# Nanobody variants against a bacterial PD-(D/E)XK endonuclease-like protein

The site on this bacterial PD-(D/E)XK endonuclease-like domain-containing protein mixes prolines and aromatic rings with charged and polar side chains. A binder has to cover the greasy surfaces while leaving the polar groups either solvated or paired.

Target sequence: MKKKEDKKSPPYISVSQVRTYLQCGMKYYFRYFEKIQTSPTGPMIRGSSVDKAANDHFDIKADNGFGLKRNDFIDLAVSEHDYNADNAEMDITKQTSRDRLAEISKKYHVTHAQELTPLSKNAVQLKINGDIGLDIPVLGFADLITKDGVVIDNKVRKQNRVNDLTKDIQLVTYADVGNFNKVGIALVTDNKNPKAEIYTAQISDSSKTLVRERIKSVRNGIKKNVFLPAPEGSWYCSEKWCSFWNICPYGDG

Starting nanobody (VHH) sequence: QVQLQESGGGLVQPGGSLRLSCAASGFRSGDDFLSWVRQAPGEGREWVSSIVKDDDFMYYADSVKGRFTIARDNVKNTLYLLMDSLKSDDTAVYYCARTIFEFVIYSWGQGTQVTVSS

Predicted structure:
Amino acid sequence: MKKKEDKKSPPYISVSQVRTYLQCGMKYYFRYFEKIQTSPTGPMIRGSSVDKAANDHFDIKADNGFGLKRNDFIDLAVSEHDYNADNAEMDITKQTSRDRLAEISKKYHVTHAQELTPLSKNAVQLKINGDIGLDIPVLGFADLITKDGVVIDNKVRKQNRVNDLTKDIQLVTYADVGNFNKVGIALVTDNKNPKAEIYTAQISDSSKTLVRERIKSVRNGIKKNVFLPAPEGSWYCSEKWCSFWNICPYGDG
Amino acid sequence: QVQLQESGGGLVQPGGSLRLSCAASGFRSGDDFLSWVRQAPGEGREWVSSIVKDDDFMYYADSVKGRFTIARDNVKNTLYLLMDSLKSDDTAVYYCARTIFEFVIYSWGQGTQVTVSS
């Protein structure tokens, strides 16, 4: 049976959709329903640039047992950064961001890039496309599946800490759909003197069930056009941090 | 290094057809969607269509649904937009774009002009 509301929403659900909806239903509405175009931010550019270099490194490592040399890894990340920064809303100067990215990439290469071994060529950017009992598939891409079956997500963040991984929507969903039981975050801090750490956790069937139910609830809310604004006082609901501030009735729109 | 080059635009009469092409190189991100976005004179950019990497998920803005077809040739690394039943409202510069999903745009091509007029 064709649902009338399906014309507006994407024909899949992703972790990014779920996170956005839970953060702010109005942000979800503007981004995914109205499909209003935005530019990437400085932190997004730095994170995706490391991901690009890591993908190439692990593709080569899966075939050959070794990946990119350090300077090639850094050069690739910097090249990706410089190319994409022209269309970005930068948080710091382009040059400062570029220099910071070079340090982040160096740290990733000398730590995570050496320590992690892909399960196979197909375990780099593994497509997650599966059924968790929704009317539409779940779609995503896992950064890396290691030889020991660990679902890895790369993160570039200001702080060297993670929340409870057994409740992480992205990692648990990828473990659930991909049939894995261990997950991890390969973290590098977003500063000029980066620190690196890998955090791991075992994922139980109950964790998978709870996250699955959370995604189902989000999908149901979307289908019923329920778009609750961010909780009062949320720091990201402001002109500085929300791209939709000028058109949002809860902002300056 | 990702480079995007659009071609295939031109002047066409209402009801006519065009095929736009976008030559792309260097794509290697699981988050990469390929999208067509257009901009009419004096207006903001409007999303037209997206295709998910290596998948059958293709979707379209309501304004073009049923008239436009997005297609991808992974061997040639080329994105296409097949436009049928063109209307004057379709007049715009058409950009191919690399996006995180269809809505956060990392890079754009130079654009190709499509003009629909009698």

All structures and outcomes here came from computational prediction, and none was confirmed by experiment. Residues are numbered sequentially along each chain, without an antibody scheme. Each step was compared with the baseline, the best design up to that point.

## Step 1: D55M, I100P, E102R

In the binder's CDR2, D55 formed a salt bridge with target K127. In CDR3, I100 grazed target M44 and E102 hydrogen-bonded to target Y12. With all three mutated, the binder was predicted to bind more loosely, and the baseline stood.

No reliable pose emerged. Charge reversal, a proline-constrained loop or loss of the salt bridge could each have contributed.

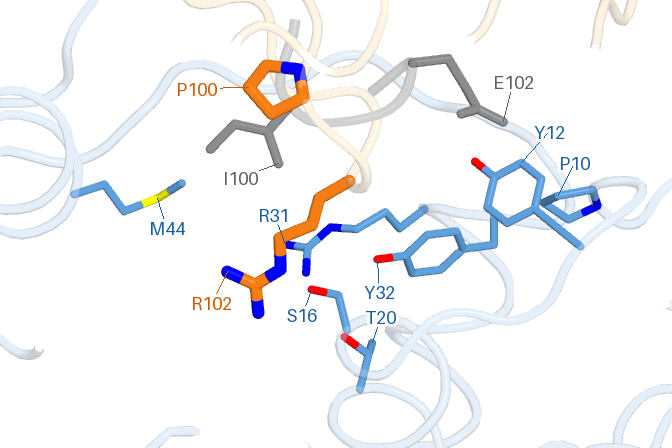
E102R and I100P laid onto the baseline pose near target Y12, R31 and M44, with old side chains gray, new ones orange and target residues blue. These views use one predicted model apiece and draw its polar contacts as dashes; the description keeps to bonds found in a majority of the models.

## Step 2: E102A

Binder E102, the hydrogen-bond partner of target Y12, was mutated alone. The predicted effect was unfavorable for binding, so glutamate stayed.

The variant could not be placed with confidence. Alanine has no side-chain acceptor, which suggested that the carboxylate mattered.

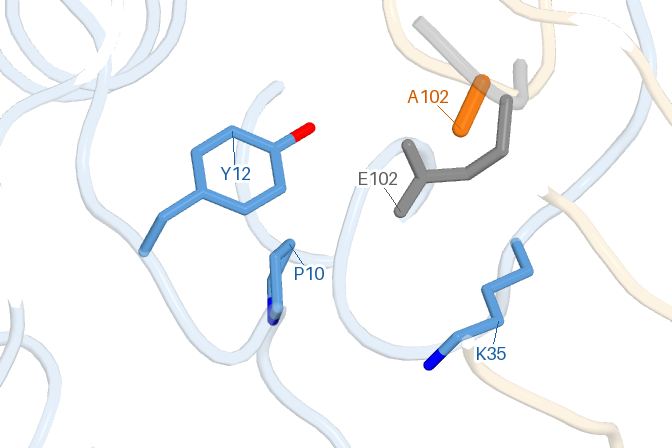
E102A beside target P10, Y12 and K35.

## Step 3: Y106A

Y106 in CDR3 rested against target P40, I45 and N84. Scoring placed the alanine variant far above the baseline, which it replaced.

A106 kept only the N84 contact, but its neighbors engaged: I100 with target P40, F101 with target M44, and E102 through a hydrogen bond to target S14. The bulky ring had probably kept the loop from settling.

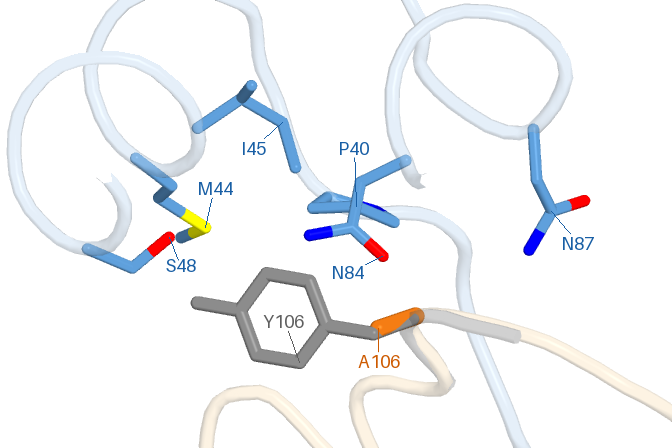
Y106A among target P40, I45 and N84.

## Step 4: M58T, F103L, A106L

M58 in CDR2 had no lasting contact. In CDR3, F103 lay against target R31, Y32 and K35, and A106 against target N84. Predicted binding stayed about put, and the mutations were not kept.

T58 brushed target P11. L103 lost target Y32 but retained a backbone hydrogen bond to target T38. L106 reached target P40 as binder I100 left it, so gains and losses may have cancelled.

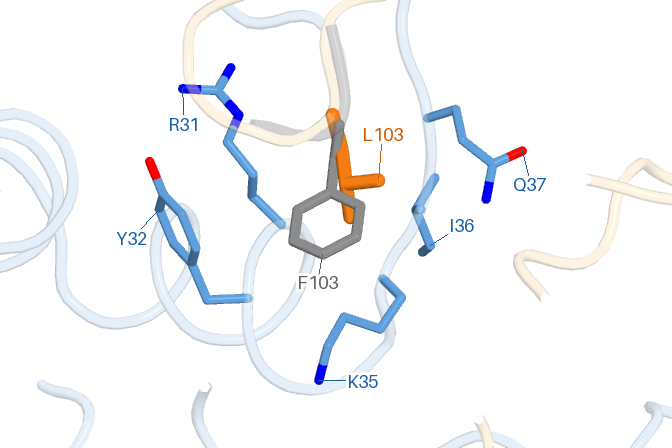
F103L beside target R31, Y32 and K35.

## Step 5: S29F, D32Y, F57L

In CDR1, S29 skimmed target K52 and D56, while D32 sat against target F141. F57 in CDR2 covered target Y12, N129, P137 and L139. The model indicated improved binding, and this became the baseline.

F29 made no steady contact, binder Y32 grazed target K52 and E80, and L57 kept only target Y12. Hydrogen bonds appeared from binder K53 to target Q125 and from binder S107 to target N84. Removing a charge beside target F141 may have helped, but no mutation was isolated.

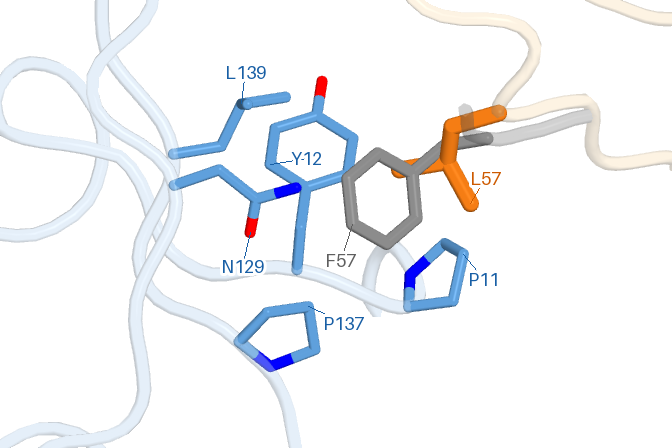
F57L near target Y12, N129, P137 and L139.

## Step 6: F33I, F103K, I105S

F33 in CDR1 lightly touched target Y12. In CDR3, F103 contacted target R31, Y32 and K35, I105 contacted target Q37, and both paired with the backbone of target T38. Once mutated, the binder was expected to bind far more loosely, and the variant was dropped.

No dependable pose was obtained. Repulsion between the new lysine and target R31 and K35 was one plausible cause, lost hydrophobic surface another.

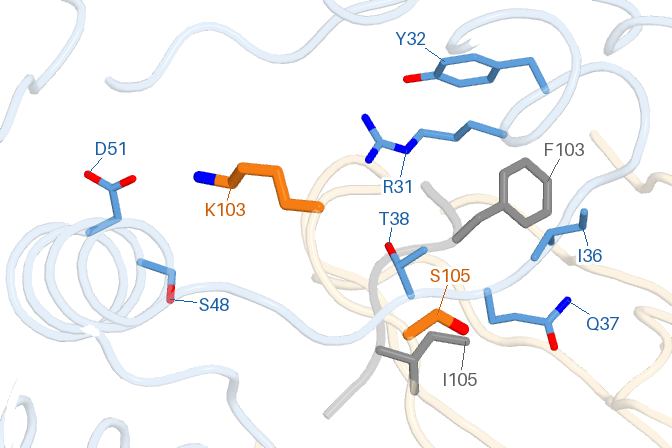
F103K and I105S laid onto the baseline pose near target R31, Y32, Q37 and T38.

## Step 7: K53W

K53 in CDR2 hydrogen-bonded to target Q125 and leaned on target F141. The computed effect of tryptophan was roughly neutral for binding, so lysine remained.

W53 spread over target K127, I128, L139 and F141. The broader packing seemed only to repay the lost hydrogen bond.

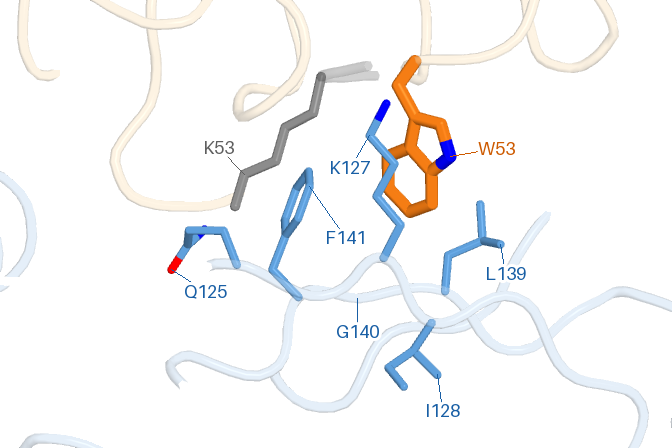
K53W among target Q125, K127, L139 and F141.

## Step 8: V52T

V52 in CDR2 nestled against target Y12 and L139. Scoring put V52T below the baseline, and valine was retained.

T52 held target L139 but lost target Y12. Threonine is close to valine in size, so the likely cost was a hydroxyl in a nonpolar contact.

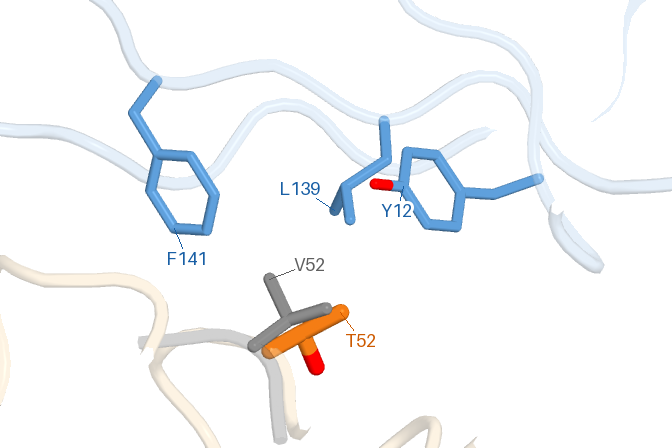
V52T beside target Y12, L139 and F141.

## Step 9: F101Y, V104Y, S107W

In CDR3, F101 touched target M44, V104 touched target P40, and S107 met target Y83 while hydrogen-bonding to target N84. Predicted binding went down, leaving the baseline unchanged.

Y101 kept its contact, and Y104 added packing and a hydrogen bond to target R31. W107 only skimmed target Y83 and N87. Losing the serine's interactions may have outweighed the gains, though the contacts did not settle this.

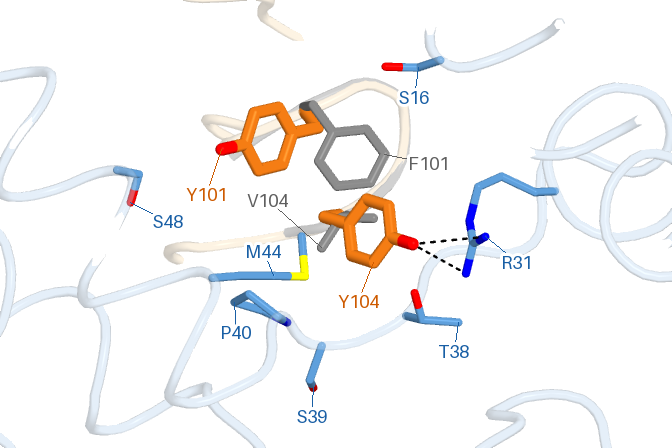
V104Y and F101Y near target R31, P40 and M44.

## Step 10: K53V, F103D, A106M

Binder K53 contacted target Q125 and F141, and F103 lay along target R31, Y32 and K35. A106 met target P40 and N84, its backbone bonded to target N87. The model reported severely impaired binding, and the variant was set aside.

V53 touched target K127 and F141, and M106 touched target P40 and I45. D103 formed a salt bridge with target R31 but lost target Y32, K35 and the T38 backbone bond. Charge pairing apparently could not offset the packing and hydrogen bonds lost across these positions.

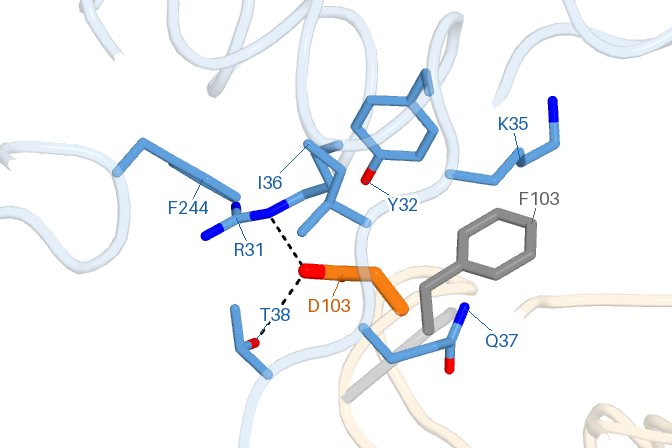
F103D among target R31, Y32, K35 and T38.

## Step 11: K53P, F101E, F103L

Binder K53 again started on target Q125 and F141, F101 on target M44, and F103 on target R31, Y32 and K35. With these mutations, the binder was predicted to bind about as before, and the baseline stood.

P53 retained target F141, E101 grazed target S16 and M44, and L103 held target Y32 and K35. Binder I105 lost its contacts, perhaps balanced by binder F33 settling onto target Y12 and F141.

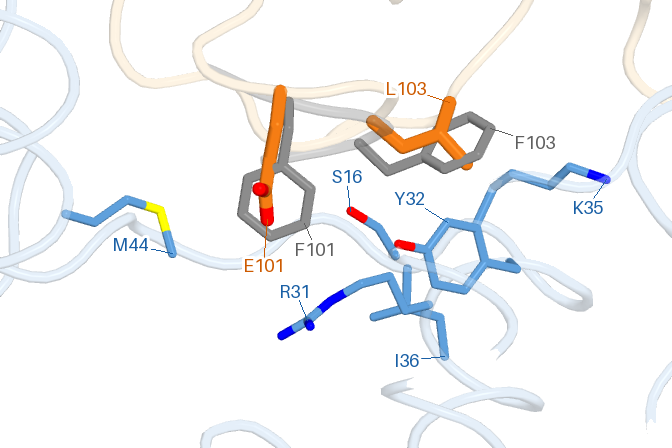
F103L and F101E near target S16, Y32, K35 and M44.

## Step 12: K53P, I100A, F103L

K53P and F103L recurred, now with a mutation at I100, which rested on target P40 and S48. The predicted effect was strongly unfavorable for binding, and nothing was carried forward.

A100 had no stable contact, L103 kept only target K35, and binder A106 left target P40. Comparison with step 11 pointed to I100 as a support for CDR3, although the variants also differed at position 101.

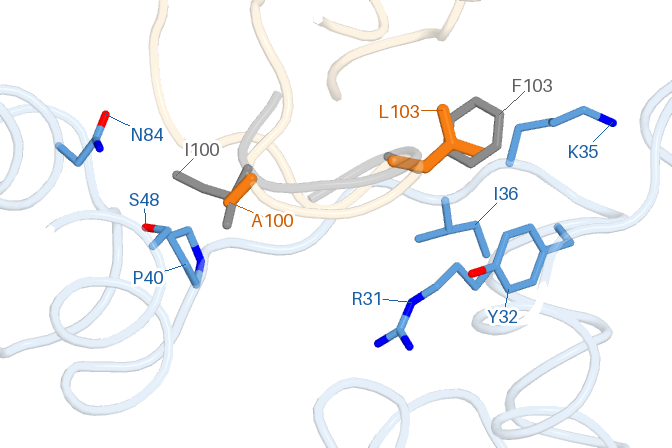
F103L and I100A near target K35, P40 and S48.

## Step 13: F33L, E102N, A106S

Binder F33 grazed target Y12, E102 hydrogen-bonded to target Y12, S14 and Y32, and A106 engaged target P40, N84 and N87. Scoring placed the variant far below the baseline, and it was discarded.

L33 still grazed target Y12, and S106 only brushed the alanine's former partners. N102 bonded to target S16 and Y32, losing target Y12 and S14. In line with steps 1 and 2, glutamate's reach and charge seemed hard to replace.

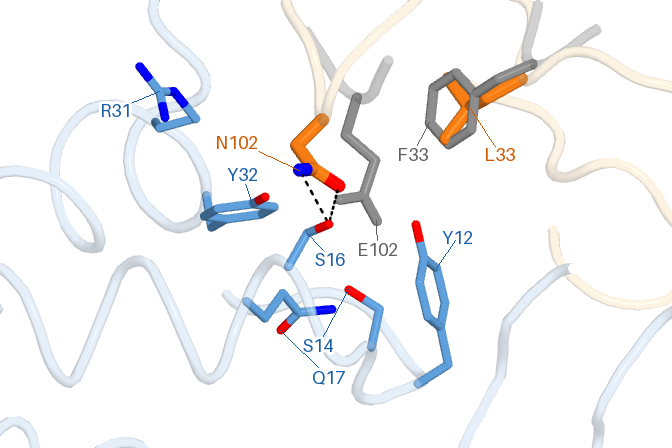
E102N and F33L among target Y12, S14, S16 and Y32.

## Step 14: F33I, D55G, V104N

Binder F33 lightly touched target Y12, D55 by now had no steady partner, and V104 lay on target P40. Modelled binding went down sharply, so the baseline held.

Neither I33 nor G55 made lasting contact. N104 left target P40 for target M44 and a hydrogen bond to target T38. Lost nonpolar packing or a more flexible CDR2 could have been responsible.

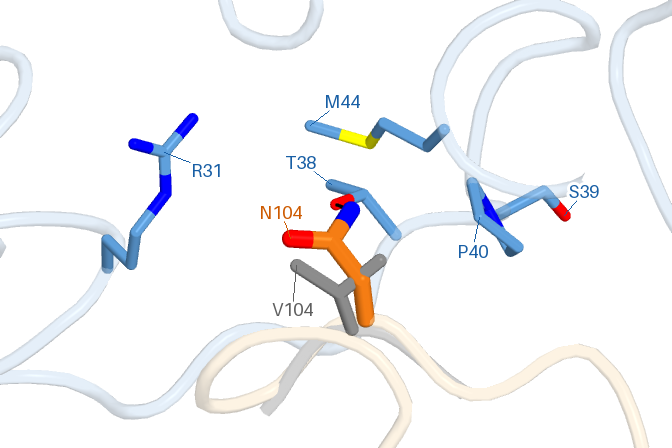
V104N beside target T38, P40 and M44.

## Step 15: K53W, L57F, Y59M

In CDR2, K53 contacted target Q125 and F141, L57 touched target Y12, and Y59 covered target P10, P11, Y12 and K35. The model indicated improved binding, and the variant became the baseline.

W53 lay across target K127, L139, G140 and F141, the restored F57 reached target P11, P137 and L139, and M59 kept target P10, P11 and Y12. Binder G30 and E102 gained hydrogen bonds to target K127 and Q17, respectively. Since K53W alone had been neutral, the gain probably required one or both accompanying mutations.

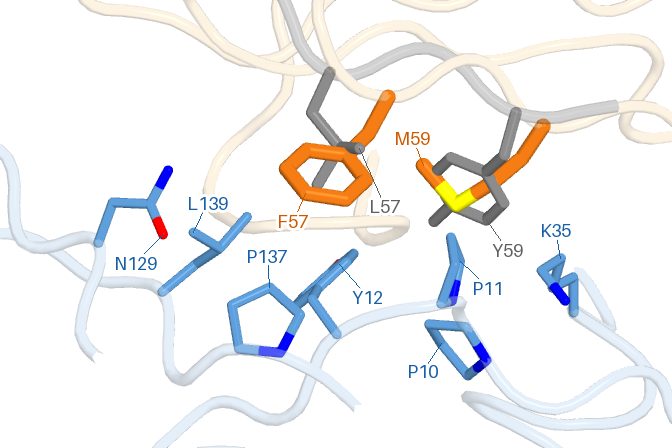
Y59M and L57F near target P10, P11, Y12, P137 and L139.

## The best design

The step 15 variant ranked highest, with predicted binding far better than the start. It carried S29F, D32Y, K53W, Y59M and Y106A.

Final sequence: QVQLQESGGGLVQPGGSLRLSCAASGFRFGDYFLSWVRQAPGEGREWVSSIVWDDDFMMYADSVKGRFTIARDNVKNTLYLLMDSLKSDDTAVYYCARTIFEFVIASWGQGTQVTVSS

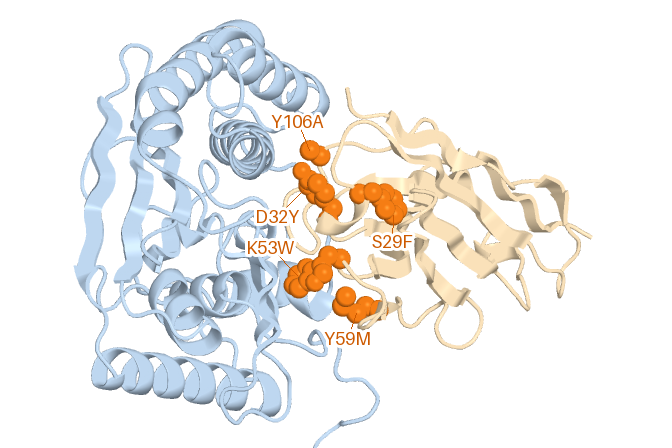
The final complex, with the target pale blue, the binder pale orange and side chains that differ from the start as orange spheres.

## What this target wants

In CDR3, the predictions favored glutamate at 102, hydrogen-bonded to target Y12, S14, Q17 and Y32. They favored a hydrophobic residue at 103 against target Y32 and K35, with leucine sometimes tolerated in place of phenylalanine. At 106, beside target P40 and N84, alanine was much preferred to tyrosine. Keeping binder I100, V104 and S107 was also favored, though only on the evidence of combined mutations.

In CDR2, the predictions favored a nonpolar face of V52, W53, F57 and M59, facing the target's P10–Y12 loop and L139–F141 strand. Salt bridges from binder D31, D62 and R98 to target K127, K8 and E80 completed the modelled interface but were never varied.

The predictions argued against replacing binder E102, adding a hydroxyl at 52 or keeping tyrosine at 106. Less directly, they disfavored a charge at 103 and replacement of F33. Extra contacts alone did not ensure better predicted binding.